# Side-chain replacements in a minibinder against a cupin type-2 domain-containing protein

The target is a cupin type-2 domain-containing protein from Actinomycetes.

Target sequence: MPIIRPHEAQQFAAHGSTFASYVSPRRGAKELCAWKLTVPAGQMGIAHRPSNEEVLLVLDGSLSVSLDGVVEEARAGAVIVVPAGSEVKVDGGATDSSAWVTTTPGLQATTVDGAVLSPPWAQ

Starting binder sequence: GKSVYELAREFYRENARTTSDPEQAREIYEEFLRKARAEERRLRRRGASRREIRRALKKLARQSATIMYYYGGDRELAERFKRRLD

Folding the sequences together gives this model.
């Protein structure tokens, strides 16, 4: 199916945020994964290092992004580039926010305590 | 004092009451047990001290708690558990 409509996305919830998966290996993708991230205002993320480069386009609201210790606010229209292996933490801003996220297949994340996460929305 | 295994079992039981995904929580707990026993055997073969073994098991337990929180667990419960490992 070359067009994926919102109701066809698979919904996941984790740590207070939601992830609507449109493109993933489970759905036949070979080179890309993509999902819509929704973050409630003030929701704290988990610091981690992704195995693959990630691009986040902020669609609505704003996110507070810590990247290798540097914290910046990213408002709607901003693009965040997270290199593979960089430490990133994405927190909700003052209002509910959303972002479009793209990465390559097989994404895993390692937390600061060494836990390895395999996000189901990217498998 | 309680062993790392006893503390981890108590945490798993508490987390299972509130998690949004009890089946995943059980799988994560079972994976922790498998990894912890394998690491303990490896360290004992190499002559590691009891303290070194406990430290390694604490690390695995902390990682398991983080994974459980990620997949629907309670952040505050996971942090309390990590504190009890200290």
């Amino acid at each position: 199916m070359p067009i994926i409509r919102p109701h066809e996305a698979q919904q996941f919830a984790a740590h207070g945020s939601t992830f609507a998966s449109y493109v993933s290996p489970r759905r036949g993708a070979k080179e890309l994964c993509a999902w819509k991230l929704t973050v409630p205002a003030g929701q704290m993320g988990i610091a981690h290092r992704p195995s693959n480069e990630e691009v986040l386009l902020v669609l609505d609201g704003s996110l507070s992004v810590s990247l290798d210790g540097v914290v910046e606010e990213a408002r709607a229209g901003a693009v965040i580039v997270v290199p593979a292996g960089s430490e990133v933490k994405v927190d909700g801003g003052a209002t509910d926010s959303s972002a479009w996220v793209t990465t390559t297949p097989g994404l895993q994340a390692t937390t600061v305590d060494g836990a390895v996460l395999s996000p189901p929305w990217a498998q | 004092g309680k062993s790392v295994y006893e503390l981890a079992r108590e945490f798993y039981r508490e987390n299972a009451r509130t998690t949004s995904d009890p089946e995943q929580a059980r799988e994560i707990y079972e994976e922790f047990l498998r990894k912890a026993r394998a690491e303990e055997r490896r360290l004992r073969r190499r002559g590691a001290s009891r303290r070194e073994i406990r430290r390694a098991l604490k690390k695995l337990a902390r990682q398991s708690a983080t994974i459980m929180y990620y997949y629907g667990g309670d952040r505050e419960l996971a942090e309390r558990f990590k504190r009890r490992l200290d």

All structures and effects on binding described here are computed predictions, not measurements.

## 1. Arg62→Leu and Tyr71→Leu

Together, the binder replacements Arg62→Leu and Tyr71→Leu are predicted to destabilize the complex. In the parent sequence, meaning the best design so far, Arg62 on helix 3 only grazes target Asp113, while the loop residue Tyr71 hydrogen-bonds to the backbone of target Ser118 and rests against Pro120. The variant has no reliable binding mode. A leucine side chain cannot supply that hydrogen bond, a plausible cause, although neither replacement is tested alone. Both are discarded.

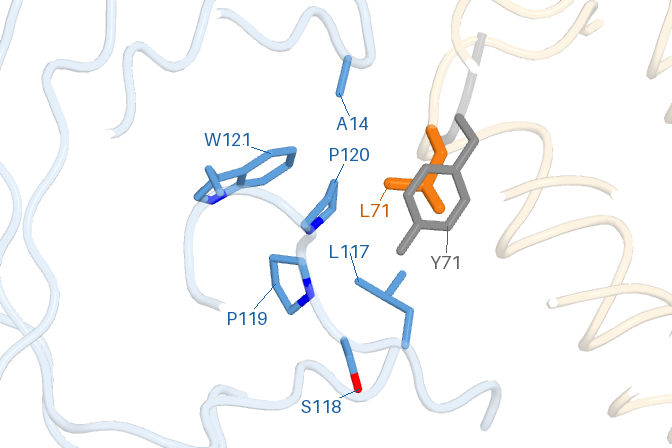
Binder Tyr71→Leu, with the old side chain in gray, the new one in orange, and target residues including Ser118 and Pro120 in blue. Throughout, dashed lines are the polar contacts of just the one model drawn; the text goes by what most predictions agree on, which may be fewer bonds.

## 2. Ile67→Lys

Ile67→Lys, on binder helix 3, gives a predicted gain and enters the parent sequence. Isoleucine and lysine both lie against target Ala115 and Leu117, so the contacts do not explain the difference. Lysine may suit the site because its methylene groups preserve nonpolar contact while its charged tip can reach water.

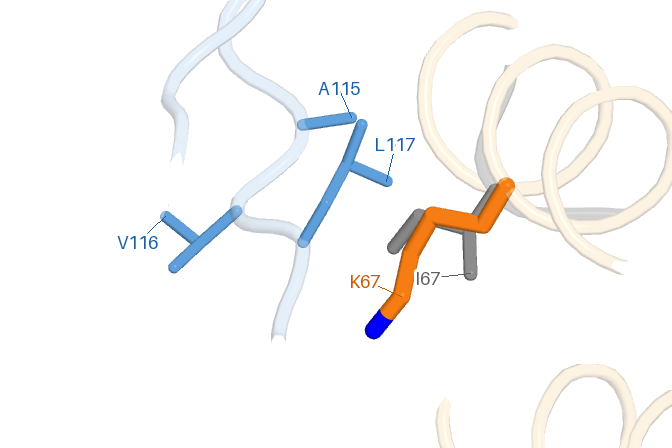
Binder Ile67→Lys beside target Ala115, Val116 and Leu117.

## 3. Gln63→Leu and Lys67→Phe

The design combining Gln63→Leu and Lys67→Phe comes out far behind in the prediction and is dropped. In the parent, Gln63 on helix 3 hydrogen-bonds to the backbone of target Asp113 and lies along Gly114 and Ala115, while binder Lys67 meets target Ala115 and Leu117. The variant cannot be placed with confidence. Loss of the glutamine amide, crowding by a rigid ring, or both could be responsible.

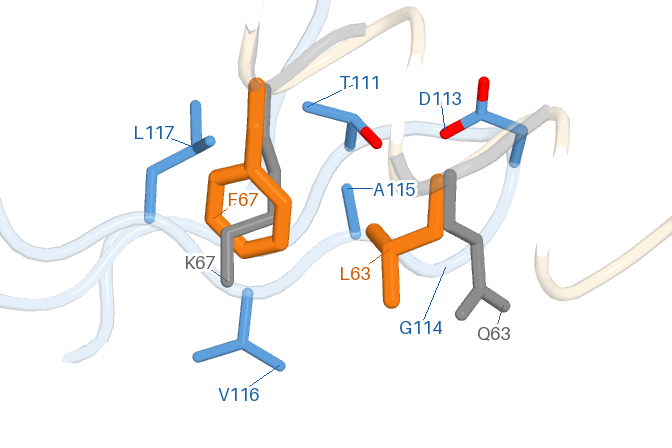
Binder Gln63→Leu and Lys67→Phe, superimposed on the parent's pose, near target Asp113, Gly114, Ala115 and Leu117.

## 4. Thr66→Lys

Thr66→Lys is predicted to destabilize the complex severely, so threonine stays. From helix 3, Thr66 fits against target Thr111 and Ala115 and hydrogen-bonds to Asp113. Lysine could in principle pair with that aspartate, yet no dependable complex emerges. The site probably has room only for a short side chain.

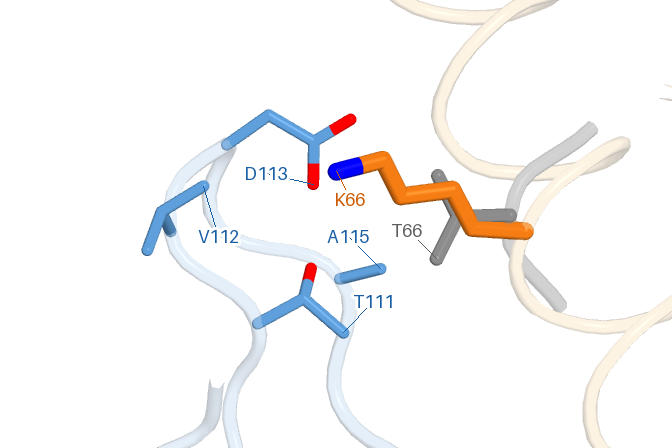
Binder Thr66→Lys with target Thr111, Val112, Asp113 and Ala115.

## 5. Thr66→Tyr

A large predicted loss follows Thr66→Tyr, and the parent sequence is unchanged. The binder's position becomes uncertain. Tyrosine retains a hydroxyl but carries it at the end of a bulky ring, which presumably cannot reproduce threonine's close fit with target Thr111, Asp113 and Ala115.

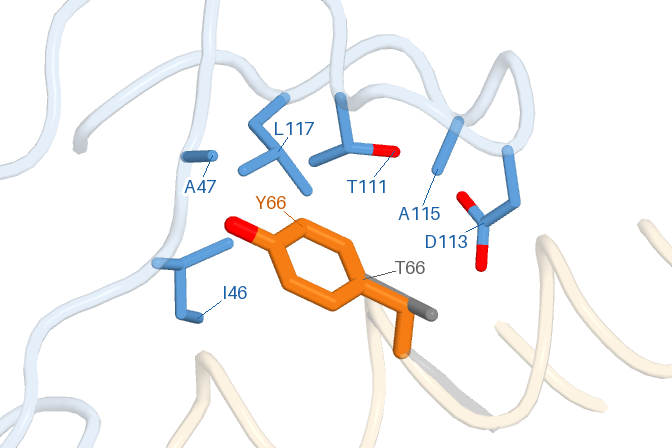
Binder Thr66→Tyr, overlaid on the parent's pose, among target residues including Thr111, Asp113 and Ala115.

## 6. Tyr70→Phe

Tyr70→Phe is predicted to stabilize the complex and is carried forward. Tyr70, on binder helix 3, sits among target His15, Ile46, Leu117 and Trp121, and its backbone hydrogen-bonds to that of His15. Phenylalanine keeps these interactions and also reaches target Ala14 and Pro119. Removing the hydroxyl likely lets the ring settle better into this largely nonpolar pocket.

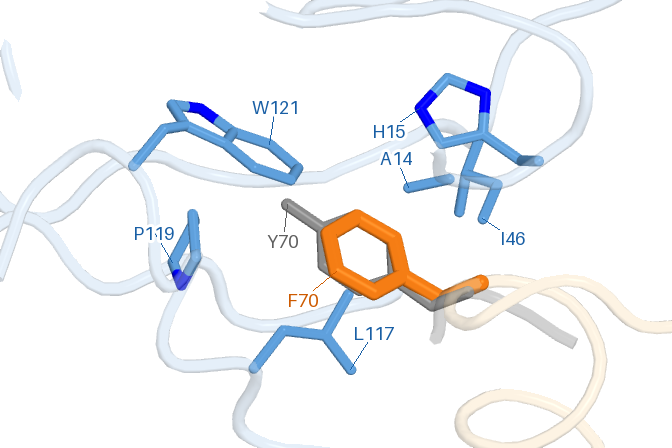
Binder Tyr70→Phe amid target Ala14, His15, Ile46, Leu117, Pro119 and Trp121.

## 7. Lys67→Trp and Phe70→His

With Lys67→Trp and Phe70→His, the predicted loss is large, and neither is kept. In the parent, Lys67 leans on target Leu117 and binder Phe70 fills the pocket beside it, whereas the variant has no well-defined placement. Histidine may be too polar for the pocket, or tryptophan too bulky at position 67, but their effects cannot be separated.

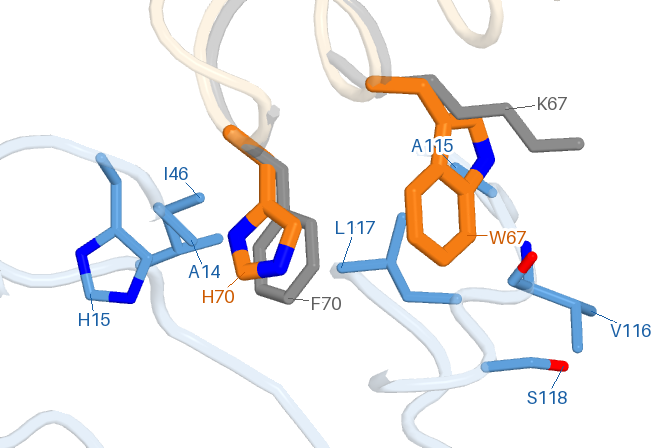
Binder Lys67→Trp and Phe70→His, superimposed on the parent's pose, near target His15, Ile46, Ala115 and Leu117.

## 8. Arg62→Tyr and Phe70→Val

Arg62→Tyr with Phe70→Val comes out behind in the prediction and is set aside. Tyr62, like arginine, only brushes target Asp113. Binder Val70 keeps the backbone hydrogen bond to target His15, but its packing shrinks to Ile46 and Leu117. Binder Tyr71 also loses its bond to target Ser118, and binder Arg75 its contact with target Met44. An underfilled pocket is a reasonable inference, though Tyr62 may contribute.

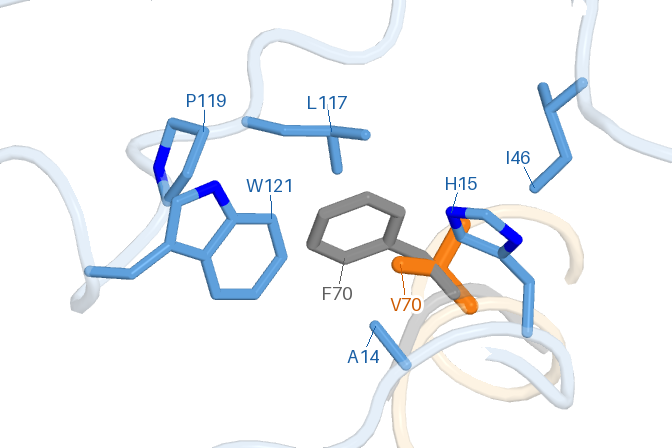
Binder Phe70→Val with target residues including Ile46, Leu117, Pro119 and Trp121.

## 9. Tyr69→Ser

Tyr69→Ser leaves predicted stability about the same and is not adopted. The tyrosine, on helix 3, covers target His15 and Ile46, whereas serine scarcely reaches His15. Meanwhile Arg75, on binder helix 4, gains hydrogen bonds to the backbone of target Met44 and Gly45 but approaches the like charge of target Lys89. These changes may offset one another.

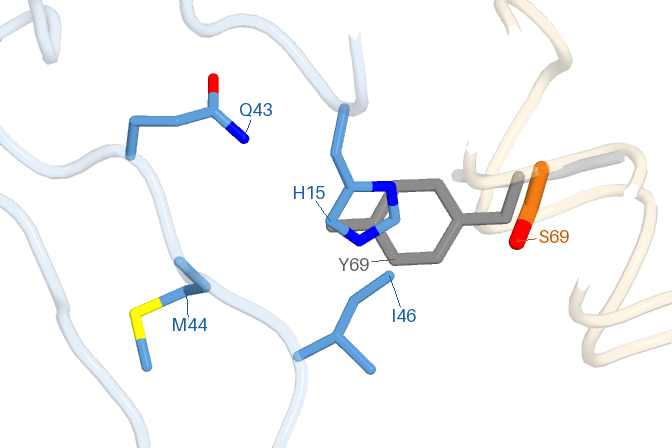
Binder Tyr69→Ser near target His15, Gln43, Met44 and Ile46.

## 10. Ala48→Leu and Phe70→Tyr

Pairing Ala48→Leu with Phe70→Tyr produces a predicted loss, so the parent sequence stands. Binder loop position 48 makes no lasting target contact with either side chain. Tyr70 gives up target Ala14 and Pro119, and binder Arg75 no longer rests on target Met44. Since this reverses design 6, the restored hydroxyl is the likelier cause.

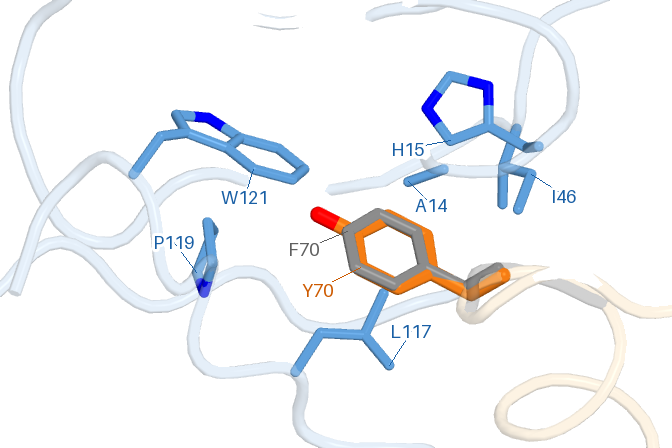
Binder Phe70→Tyr with target residues including Ala14, His15 and Pro119.

## 11. Thr66→Tyr

Thr66→Tyr, now in a parent carrying Phe70, falls far behind in the prediction and is rejected. Threonine's contacts with target Thr111, Asp113 and Ala115 give way to an uncertain binding mode. The improved fit at binder position 70 apparently cannot compensate for a large ring here.

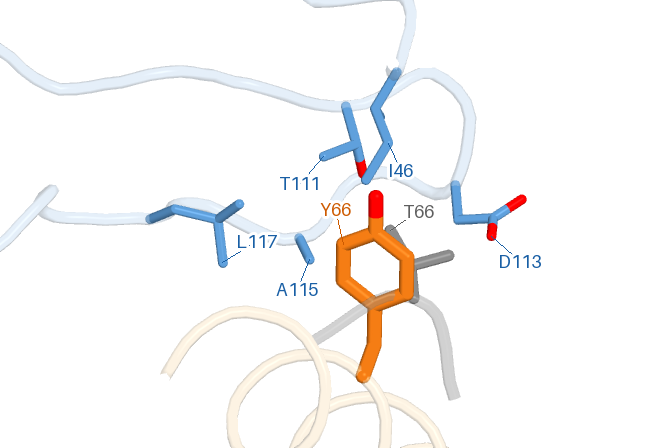
Binder Thr66→Tyr beside target Ile46, Thr111, Asp113, Ala115 and Leu117.

## 12. Thr66→Lys

In the same parent, Thr66→Lys brings a large predicted loss and is discarded. No reliable arrangement replaces the one in which threonine bonds to target Asp113. As in design 4, compact shape seems to matter more than complementary charge.

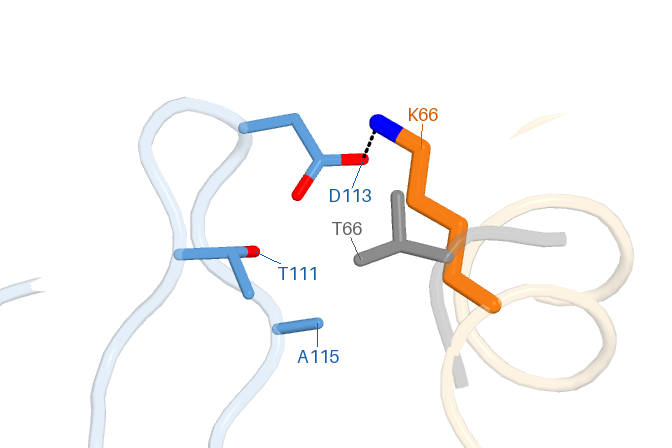
Binder Thr66→Lys beside target Thr111, Asp113 and Ala115.

## 13. Phe11→Tyr

Phe11→Tyr comes out level in the prediction, and phenylalanine is retained. Neither side chain at this position on binder helix 1 consistently touches the target, which fits the lack of effect.

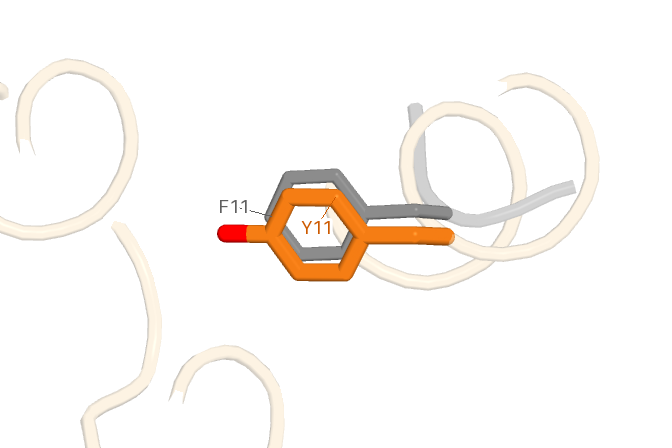
Binder Phe11→Tyr, with no target residue near enough to be shown.

## 14. Arg13→Leu and Tyr69→Ser

Arg13→Leu and Tyr69→Ser are jointly predicted to stabilize the complex, and both join the parent sequence. Ser69 trades tyrosine's packing against target His15 and Ile46 for a hydrogen bond to His15. Binder Arg75 now lies against target His15 and bonds to the backbone of Met44 and Gly45, while binder Phe70 loses its packing with target His15 and Ile46.

The smaller serine may make room for the arginine. However, serine alone is neutral in design 9, so Leu13 appears to matter, by itself or in combination. Position 13, on helix 1, has no persistent target contact before or after, which leaves its role unexplained.

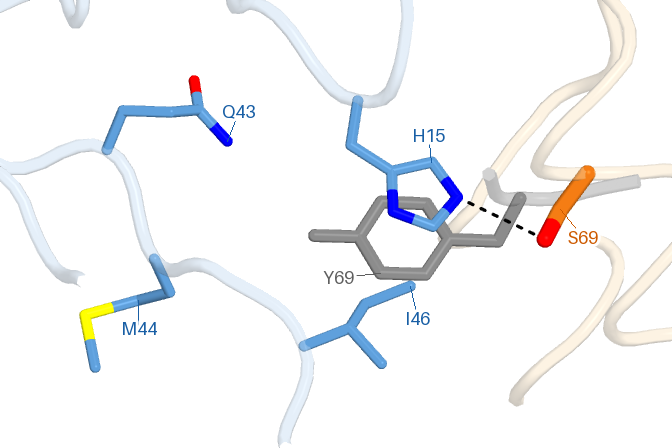
Binder Tyr69→Ser alongside target His15, Gln43, Met44 and Ile46.

## 15. Gln63→Arg

Gln63→Arg makes no appreciable predicted difference and is not carried forward. Arginine reproduces glutamine's hydrogen bond to the backbone of target Asp113 and its contact with Gly114 and Ala115. Either long, flexible hydrogen-bond donor seems adequate.

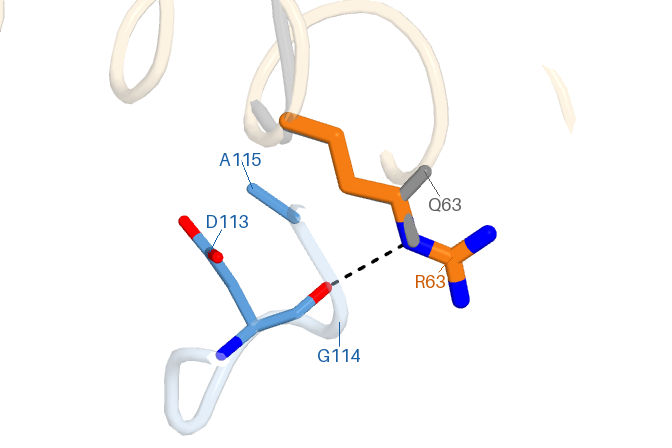
Binder Gln63→Arg next to target Asp113, Gly114 and Ala115.

## 16. Gln24→Lys and Lys82→Gly

The design with Gln24→Lys and Lys82→Gly comes out ahead in the prediction and becomes the parent sequence. Position 24, on binder helix 2, has no sustained target contact in either form. On helix 4, glycine removes the salt bridge from Lys82 to target Asp113 and adds no contact of its own. The contacts do not account for the gain, and neither replacement can be credited alone, but the salt bridge appears dispensable here.

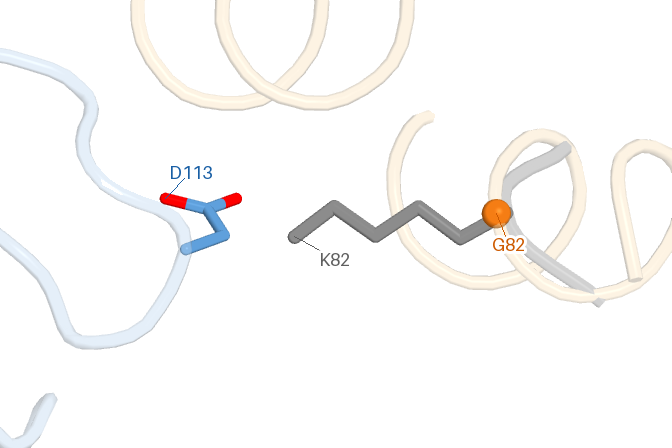
Binder Lys82→Gly with target Asp113.

## 17. Phe70→Tyr

On its own, Phe70→Tyr is predicted to destabilize the complex strongly, so phenylalanine remains. Both rings meet target Leu117, Pro119 and Trp121, but tyrosine contacts His15 in place of Ala14. This modest shift hardly explains the size of the loss, although a cost for burying the hydroxyl would agree with designs 6 and 10.

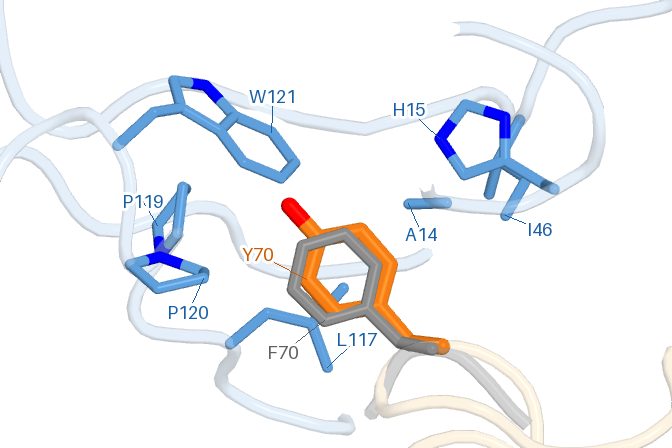
Binder Phe70→Tyr among target residues including Ala14, His15, Leu117 and Trp121.

## 18. Phe70→Val

Phe70→Val alone gives a large predicted loss and is not kept. Valine holds on to target Leu117 and gains Ile46 and a backbone hydrogen bond with His15, but loses Ala14, Pro119 and Trp121. Binder Ser69 loses its bond to target His15, and binder Arg75 its packing there, although binder Tyr71 gains contact with target Pro120. Valine is nonpolar but probably too small to span the pocket.

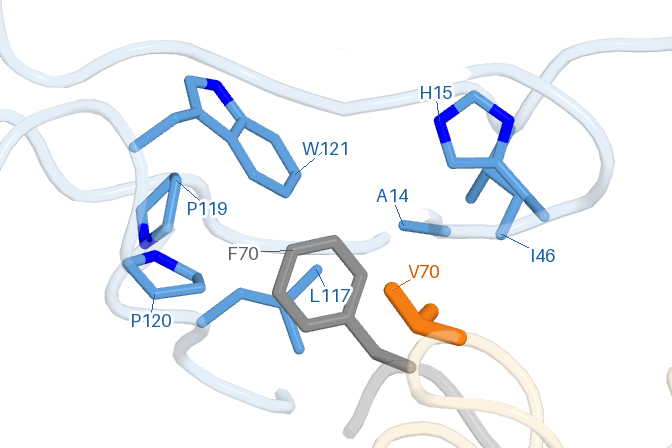
Binder Phe70→Val among target residues including His15, Ile46, Leu117 and Trp121.

## Final design

The best sequence is that of design 16, which comes out far ahead of the start in the prediction and has a confidently modelled interface. It carries Arg13→Leu, Gln24→Lys, Ile67→Lys, Tyr69→Ser, Tyr70→Phe and Lys82→Gly.

Final binder sequence: GKSVYELAREFYLENARTTSDPEKAREIYEEFLRKARAEERRLRRRGASRREIRRALKKLARQSATKMSFYGGDRELAERFGRRLD

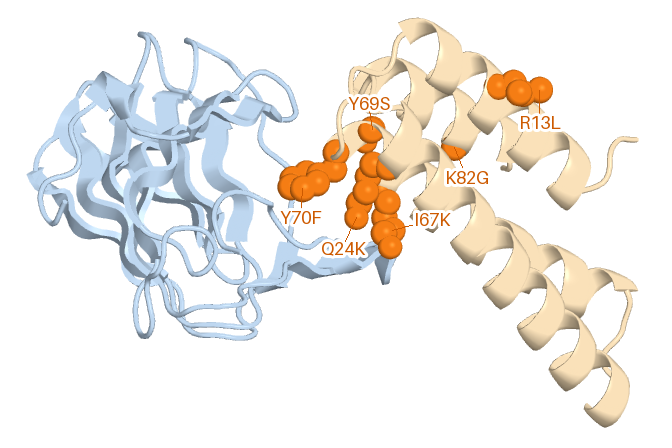
The final complex, with the target in pale blue, the binder in pale orange, and side chains that differ from the start as orange spheres.

## What the target wants from a binder

The predictions favor an interface built on binder helix 3, with the clearest preferences at positions 66 and 70. A compact threonine at 66 fits against target Thr111 and Ala115 and bonds to Asp113. Phenylalanine at 70 supplies a nonpolar ring for target Ala14, Leu117, Pro119 and Trp121.

Around these, the predictions favor a donor such as glutamine or arginine at 63 for the backbone of target Asp113, and lysine over isoleucine at 67 beside target Leu117. Serine at 69 bonds to target His15, though it comes out ahead only alongside binder Leu13. Beyond helix 3, binder Tyr71 bonds to the target backbone at Ser118, and binder Arg75 does so at Met44 and Gly45.

The replacements to avoid are lysine or tyrosine at 66 and tyrosine or valine at 70. Leucine at 63 or 71, aromatic rings at 67 and histidine at 70 are also suspect, but their predicted losses come only from paired replacements.